A glutamate stood out on one helix of phosphopantetheine adenylyltransferase from Stenotrophomonas maltophilia, a negative charge beside a strip of leucine and isoleucine side chains. That helix, nearby loops and a second helix formed the site for a designed nanobody of 117 residues. All structures here were modeled, and all binding outcomes were predicted from them rather than measured.

The target sequence: MTVANRRIAVYPGTFDPITNGHIDLVSRAAPLFEKVVVGVAQSPSKGPALPLEQRVQLARGALGHHGNVEVIGFDTLLAHFVRSVQGGVLLRGLRAVSDFEYEFQMASMNRHLIPEVETLFLTPAEQHSFISSSLVREIARLGGDVSGFVPAAVLEALRKVREAKAAQS

The starting nanobody: QWQLVESGGGLVQAGGSLRLSCTASGFDLRYNEMGWYRQTAGNEREWVAFIALGGTTIYADSVKGRFTISRDNAKNTVYLQMNSLKPEDTAVYYCAAFDPHTDKMSWGQGTPVTVSS

Here is the predicted structure of the unmutated complex.
């Protein structure tokens, strides 16, 4: 029997790739909880640009300076993952108005699926300019400069994806 | 009926300026990341500029310092201010709306821009 612990927060996502926006959210969440578990979802239906193991490693590299942050890949339903790590809080980010509507619908669904877990939202720090992982991928695919929005290791990983695609054509 | 409609294209001399507009109808563009692309005959579309939901702008190297993307949410419109135009900027310019949660893109029909030497 797994007991939800409200001192353990779970931050789930595809993180394809992890961005400076994700990193900012974790840096603001880490002092609020005994533990923050960053759950990297397999997400096969989304066709991620980066393999799960690489997404996990990039996130660990970006977040490893936090003593209470753990990065875990998962391929189960979100509810099962949250219970497996005894999570009591589900963290989500709100970066824009459109995030609120989407996240409100998802929070309502999660209230039915994992009623023992509370959903909390964090907004970005005002000094950080963030773009979505989707826009990061689109710009990088087209050869654009995303160095202001992602860690250096992520930038290198995206460059390799672009080069591998160019070699195939 | 959901549409993006570009306007403001035309013929301009090198060194001149144009302002392109893209107005959304049937949906609210403030829920989308917005961009401009352009396409010359026989080539793939290339990106020009993007504006994220929070207002962050990103530009292709070929247009940095000359082009400015902006949005006016009250008018449901995205703009591309194009200054110091060059003949190489001749293309059909397309507005795009990008849903960051689904990766779906919506396209306008395009507005032609011709820059004469």
């Amino acid at each position: 029997m797994t007991v939800a612990n409200r001192r353990i927060a779970v931050y789930p996502g595809t993180f394809d790739p992890i961005t400076n926006g994700h990193i900012d959210l974790v840096s603001r969440a880490a002092p609020l909880f005994e533990k923050v578990v960053v759950g990297v979802a397999q997400s096969p239906s989304k066709g991620p640009a980066l393999p799960l193991e690489q997404r996990v490693q990039l996130a660990r590299g970006a977040l490893g300076h936090h003593g209470n942050v753990e990065v875990i890949g998962f391929d189960t339903l979100l509810a099962h993952f949250v219970r497996s790590v005894q999570g009591g809080v589900l963290l989500r980010g709100l970066r824009a108005v459109s995030d609120f509507e989407y996240e409100f619908q998802m929070a309502s669904m999660n209230r039915h699926l994992i009623p023992e877990v509370e959903t909390l939202f964090l907004t970005p720090a005002e000094q950080h300019s963030f773009i979505s992982s989707s826009l990061v991928r689109e710009i990088a695919r087209l050869g654009g400069d995303v160095s202001g929005f992602v860690p250096a290791a992520v930038l290198e990983a995206l460059r390799k994806v672009r080069e591998a695609k160019a070699a195939q054509s | 009926q959901w549409q993006l409609v570009e306007s403001g294209g035309g013929l301009v001399q090198a060194g001149g300026s144009l302002r392109l507009s893209c107005t959304a109808s049937g949906f609210d563009l403030r829920y989308n990341e917005m961009g401009w692309y352009r396409q010359t005959a026989g080539n793939e579309r290339e990106w020009v500029a993007f504006i994220a939901l929070g207002g962050t702008t990103i530009y292709a190297d070929s247009v940095k310092g000359r082009f400015t993307i902006s949005r006016d949410n009250a008018k449901n419109t995205v703009y591309l201010q194009m200054n110091s135009l060059k003949p190489e900027d001749t293309a059909v310019y397309y507005c795009a709306a990008f849903d960051p949660h689904t990766d779906k893109m919506s396209w306008g029909q395009g507005t032609p821009v011709t820059v004469s030497s």

Residues are numbered sequentially along each chain, not by an antibody scheme. In the starting model, the binder's framework residue Tyr37 hydrogen-bonded to that glutamate, target Glu138, while binder Trp47 rested on target Leu142 and Gly144. The binding loops CDR1, CDR2 and CDR3 supplied the other contacts. Each variant was built from and compared with the best design so far, called the reference.

The first variant combined Y31W and F50H, and predicted binding was greatly diminished. In the reference, CDR1's Tyr31 lay against target Ser98 and hydrogen-bonded to Glu101, while CDR2's Phe50 covered target Leu135 and Ile139. Tryptophan lacks tyrosine's hydroxyl, and histidine is more polar than phenylalanine, so either mutation could have hurt. The variant could not be placed reliably on the target, leaving the cause open.

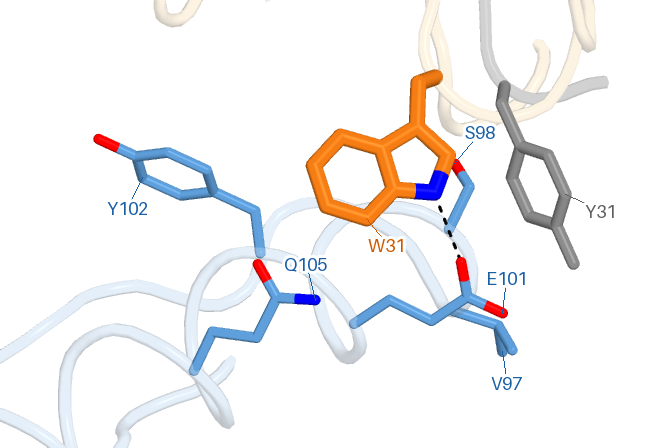
Y31W near target Ser98, Glu101 and Tyr102, with the old side chain in gray, the new one in orange and target residues in blue. The close-ups each come from a single predicted structure, whose polar contacts are dashed; some don't hold up in repeat predictions, and the text doesn't count them.

With T56A and I58N, both in CDR2, modeled binding suffered badly. Binder Thr56 had touched target Phe149, and binder Ile58 had nestled among target Ile131, Ile139 and Phe149. No dependable complex emerged, but trimming one side chain and making the other polar plausibly left this greasy patch poorly covered.

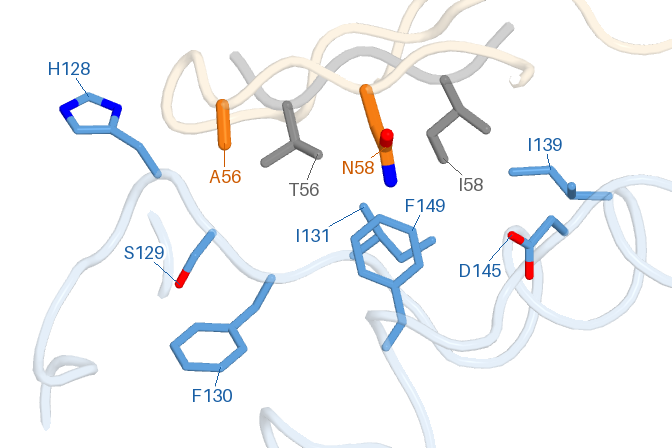
T56A and I58N near target Ile131, Ile139 and Phe149.

Given E33S and H101Y, the binder was expected to bind far worse. CDR1's Glu33 had hydrogen-bonded to the side chain and backbone of target Ser132 and leaned on Leu135, while CDR3's His101 had met target Tyr102. Serine may have been too short to replace the glutamate, though the uncertain model could not separate the two mutations.

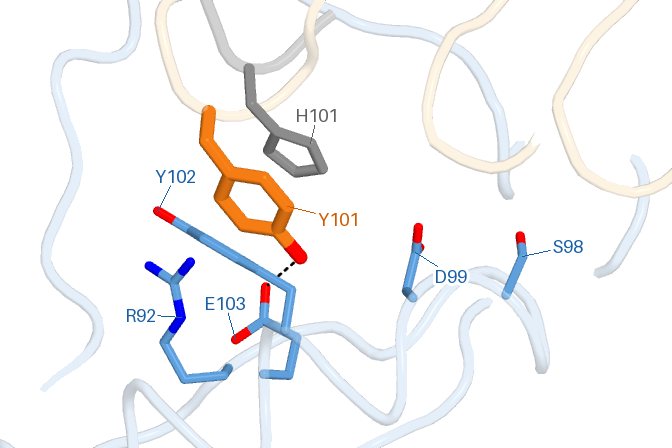
H101Y near target Asp99, Tyr102 and Glu103.

Carrying M105K in CDR3, the binder improved on the reference in predicted binding. The methionine had only grazed target Glu138, whereas the lysine formed a salt bridge with it. This also put a positive charge near target Arg141, but the attraction apparently outweighed the repulsion. The variant became the reference.

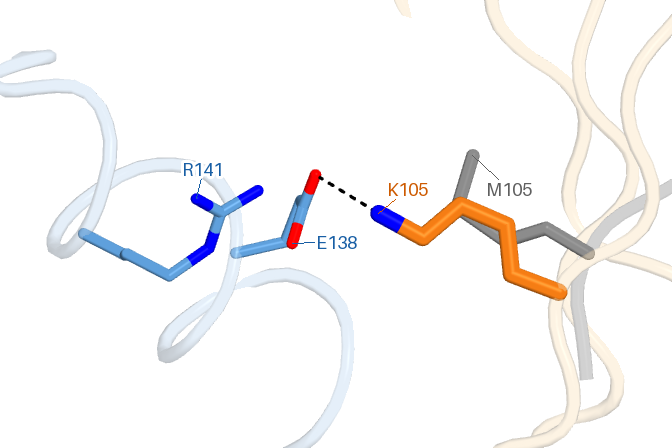
M105K beside target Glu138 and Arg141.

The next variant paired R30I with F50L, and computed binding diminished. CDR1 position 30 kept its hydrogen bond to target Ser98, which ran through the binder's backbone and so needed no particular side chain. Binder Leu50 still reached target Leu135 and Ile139. Leucine may have covered them less fully than the aromatic ring, but the unchanged contacts did not explain the loss.

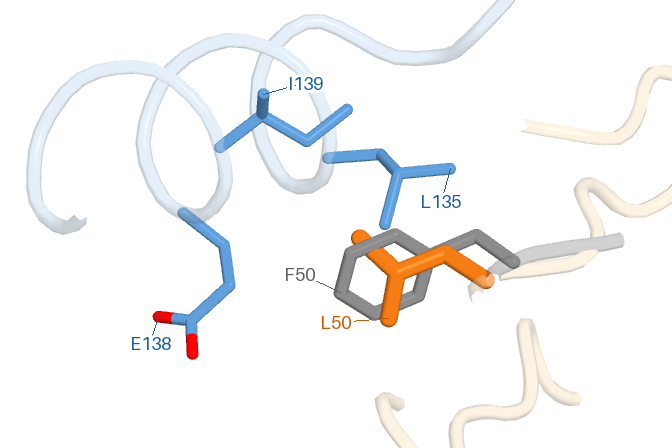
F50L beside target Leu135, Glu138 and Ile139.

As for H101R, predicted binding was essentially unaffected. The arginine stayed against target Tyr102 but lacked the hydrogen bond to target Asp99 that histidine made in this reference. Binder Tyr31 also lost its packing against target Glu101. Neither contact seemed decisive, and the reference kept His101.

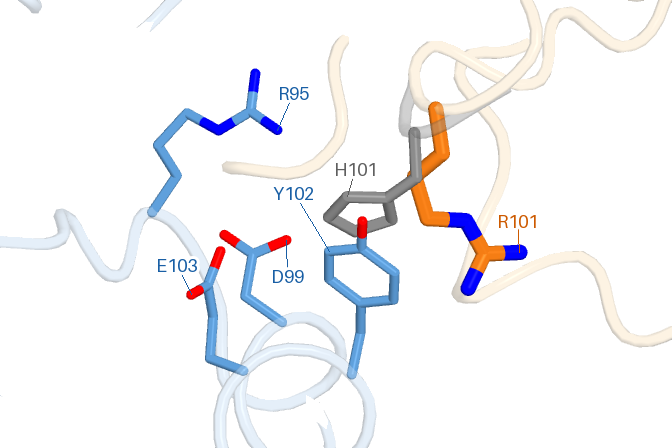
H101R near target Asp99 and Tyr102.

Once given E33R and G55N, the binder was predicted to bind much worse. Binder Glu33 had hydrogen-bonded to target Ser132 and touched Leu135, while CDR2's Gly55 had brushed target His128. The new arrangement was too uncertain to read. An arginine near target Arg95 could have been repelled, and replacing a flexible glycine could have strained the loop.

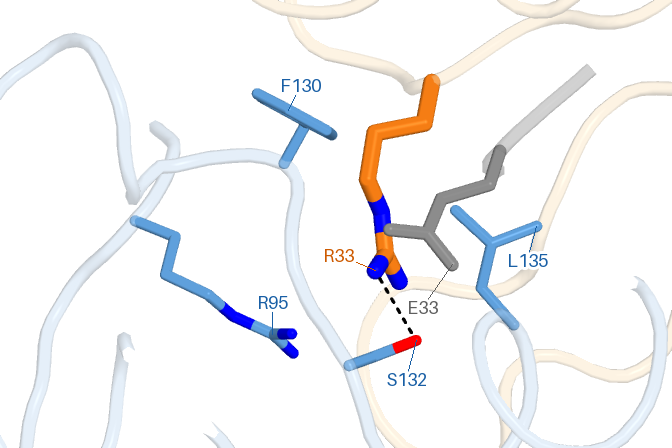
E33R near target Arg95, Ser132 and Leu135.

Bearing F98N and K105D in CDR3, the binder was severely impaired in modeled binding. Both original residues had engaged target Glu138, Phe98 through packing and Lys105 through its salt bridge. No trustworthy structure resulted, but aspartate would have faced that glutamate with a like charge, and asparagine would have offered little nonpolar surface.

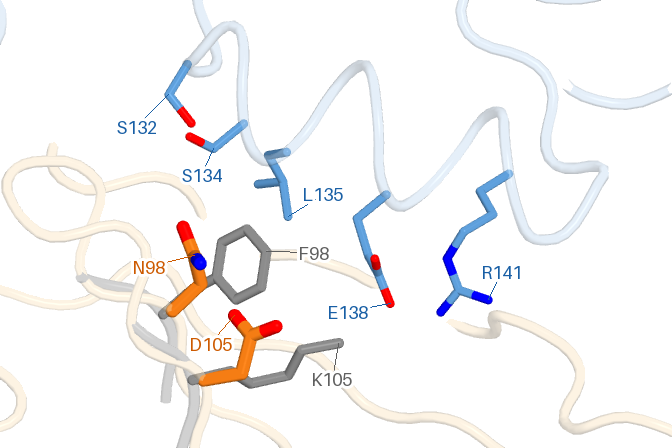
F98N and K105D near target Leu135, Glu138 and Arg141.

Another variant joined L53I to K105P, and predicted binding fell. CDR2's Leu53 had skimmed target Arg95, Ala96, Ser98 and Asp99, whereas isoleucine skimmed only Arg95. Proline gave up the salt bridge to target Glu138 and found no lasting partner. CDR1 also shifted its contacts: Tyr31 lost its hydrogen bond to target Glu101, settled against Ala96 and Val97, and replaced binder Arg30 in bonding to target Ser98. The missing salt bridge was a likely contributor, although it was not tested alone.

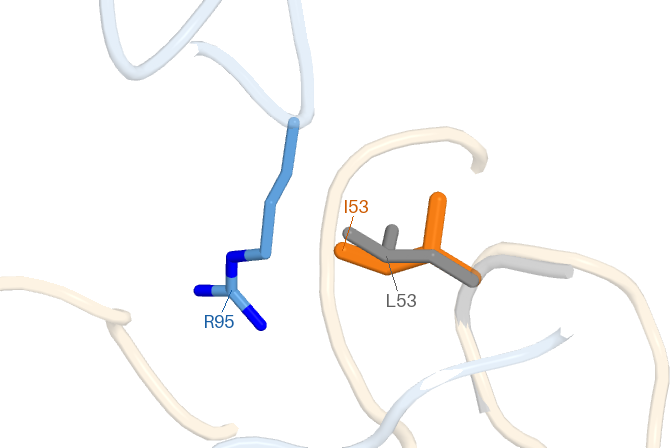
L53I beside target Arg95, with the old binder laid onto the new pose.

With Y31R and F98L, computed binding improved. Binder Arg31 formed a salt bridge with target Glu101, where tyrosine had offered packing and a neutral hydrogen bond. Binder Leu98 lay against target Ser134 and Leu135, whereas phenylalanine had touched Glu138. Elsewhere, binder Pro100 gained a backbone hydrogen bond to target Ser134 and binder Lys105 packed against Glu138, though binder Ile58 lost touch with target Ile131. Charge pairing, a better CDR3 fit or both could have explained the gain. Both mutations passed into the new reference.

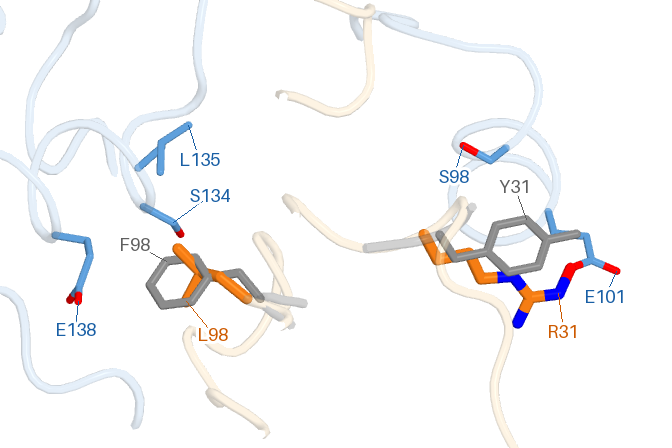
Y31R and F98L with target Glu101, Ser134, Leu135 and Glu138.

Given T56Y and I58F, the binder was expected to bind worse. In this reference, binder Thr56 hydrogen-bonded to the backbone of target His128, Ser129 and Phe130, tucked against that loop and Phe149. Tyrosine lost those bonds and simply rested on Ser129 and Phe149. Binder Phe58 added target Ile131 and Leu135 to the isoleucine's partners, and other contacts came and went, but the additions evidently did not compensate.

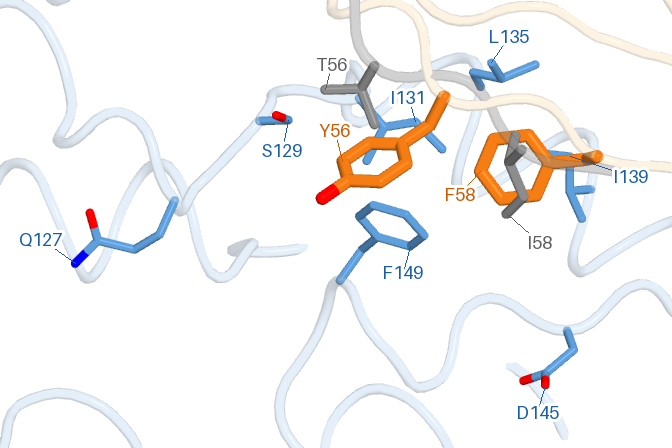
T56Y and I58F near target Ser129, Ile131, Ile139 and Phe149.

Carrying T56Y alone, the binder also fell below the reference in predicted binding. The same hydrogen bonds to the target backbone disappeared, so this mutation was enough to do harm. Both side chains have a hydroxyl, but threonine holds it close to the main chain, whereas tyrosine probably held it too far out for this loop.

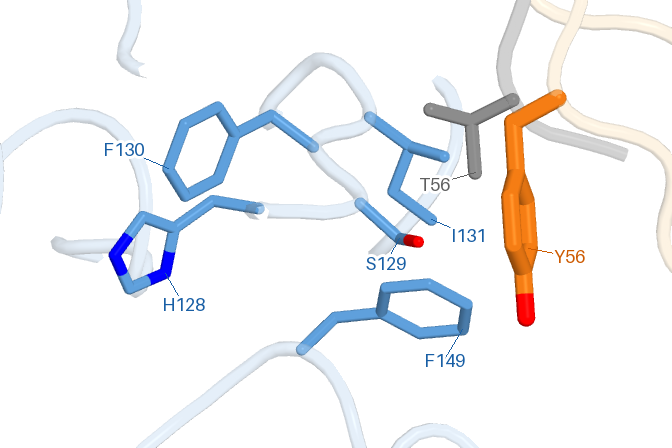
T56Y beside target His128, Ser129, Phe130 and Phe149.

The H101W variant left modeled binding about where it was. Histidine had sat against target Tyr102, while tryptophan made only glancing contact with it and with target Lys46, Arg95 and Asp99. Binder Lys105 also lost its packing against target Glu138. As with arginine, position 101 appeared tolerant but offered no gain, and the reference stood.

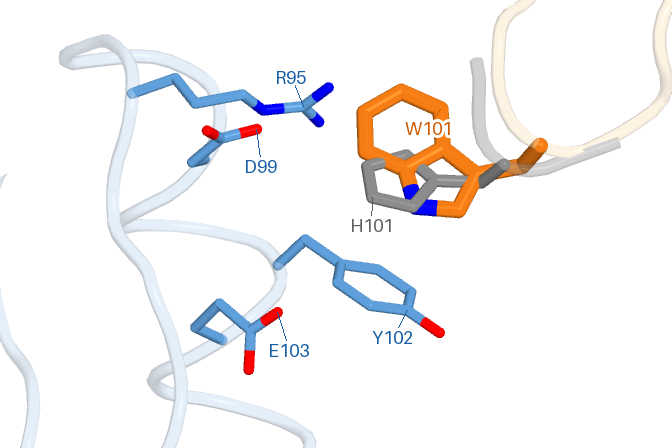
H101W near target Arg95, Asp99 and Tyr102.

In the case of F50V and T56Q, predicted binding suffered. Valine reached target Leu135 but no longer Ile139, and glutamine touched target Phe130 without threonine's hydrogen bonds. Among other shifts, binder Ile58 moved from target Ile139 to Ile131, and binder Tyr37 lost its bond to target Glu138. Poorer coverage of the helix and a looser hold on the loop were both plausible causes.

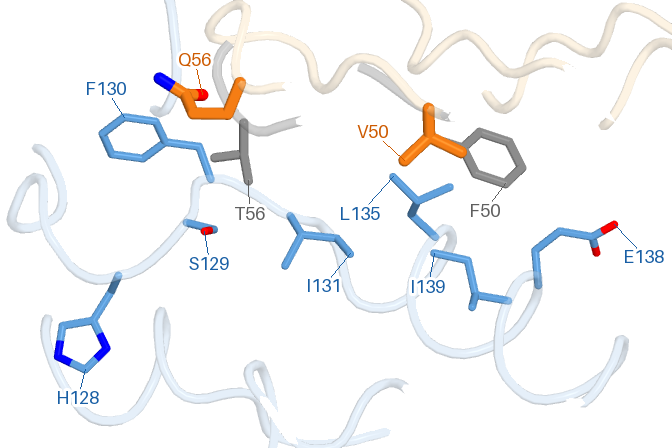
F50V and T56Q near target His128, Phe130, Leu135 and Ile139.

Given R31K and F50W, the binder was expected to bind much as before. Lysine preserved the salt bridge to target Glu101, and tryptophan covered target Leu135 and Ile139 while also reaching Glu138. Keeping a positive charge at one position and a large aromatic ring at the other seemed sufficient. Neither mutation was carried forward.

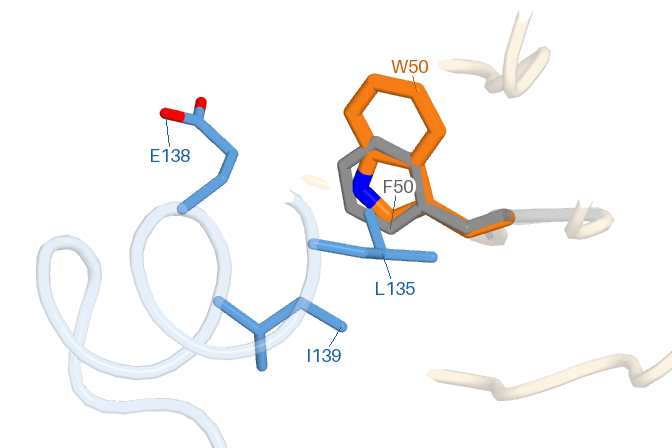
F50W beside target Leu135, Glu138 and Ile139.

Bearing F50L and L53F, the binder was far weaker than the reference in computed binding. Binder Leu50 retained target Leu135 and Ile139, and binder Phe53 pressed on target Arg95, which leucine had only skimmed. Meanwhile, binder Thr56 lost its packing against target His128 and Phe130 and its bond to the Phe130 backbone. The bulkier residue 53 may have displaced CDR2, but F50L had appeared in an earlier setback and could have shared the blame.

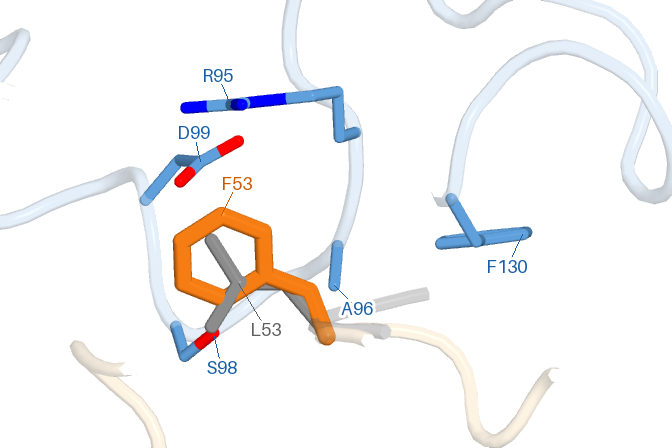
L53F near target Arg95, Ala96 and Phe130.

A variant combined E33D with L53I, and predicted binding was enhanced. In the reference, binder Glu33 formed a salt bridge with target Arg95. The shorter aspartate instead hydrogen-bonded to target Ser132, still touching Leu135. Binder Ile53 made the same light contacts as leucine. Binder Leu98 moved from target Ser134 and Leu135 to Glu138, and binder Pro100 lost its bond to Ser134. These exchanges did not clearly explain the gain, and neither mutation was tested alone. Both were kept.

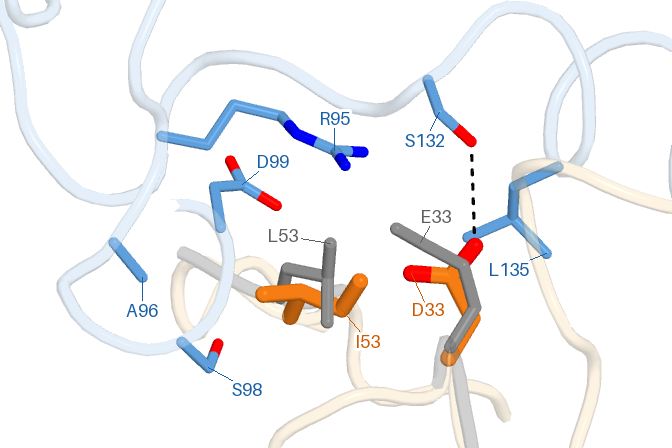
E33D and L53I near target Arg95, Ser98, Ser132 and Leu135.

That variant was the best overall. It carried Y31R, E33D, L53I, F98L and M105K, had a confidently modeled interface, and was predicted to bind far better than the starting nanobody.

The final sequence: QWQLVESGGGLVQAGGSLRLSCTASGFDLRRNDMGWYRQTAGNEREWVAFIAIGGTTIYADSVKGRFTISRDNAKNTVYLQMNSLKPEDTAVYYCAALDPHTDKKSWGQGTPVTVSS

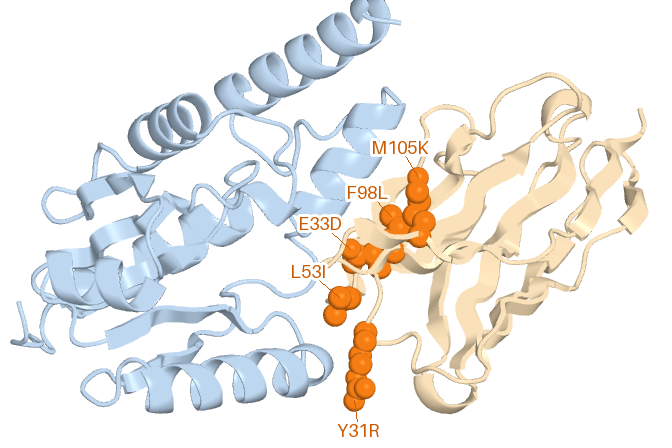
The final complex, with the target in pale blue, the binder in pale orange and side chains that differ from the start as orange spheres.

Taken together, the predictions favored a binder that covered the target's hydrophobic strip and paired positive charges with its glutamates. The clearest single gain came from lysine at binder position 105, facing target Glu138. Arginine or lysine at binder position 31 suited target Glu101. For the strip, the favored designs placed a large aromatic at binder position 50, over target Leu135 and Ile139, and isoleucine at 58, against target Ile139 and Phe149, with binder Leu98 nearby on the same helix.

Along the target loop from His128 to Ser132, the predictions favored short polar side chains: threonine at binder position 56 and an acid at 33, with aspartate doing best in the company of Ile53. Binder Tyr37, Trp47 and Asp103, the last paired with target Arg137, also supported the modeled interface but were never varied, while position 101 accepted arginine or tryptophan without benefit. The predictions argued against tyrosine at binder position 56. Less certainly, because the mutations came in pairs, they also disfavored smaller or more polar residues at 50, a polar residue at 58, a bulky ring at 53, and removing or reversing the charge at 33 or 105.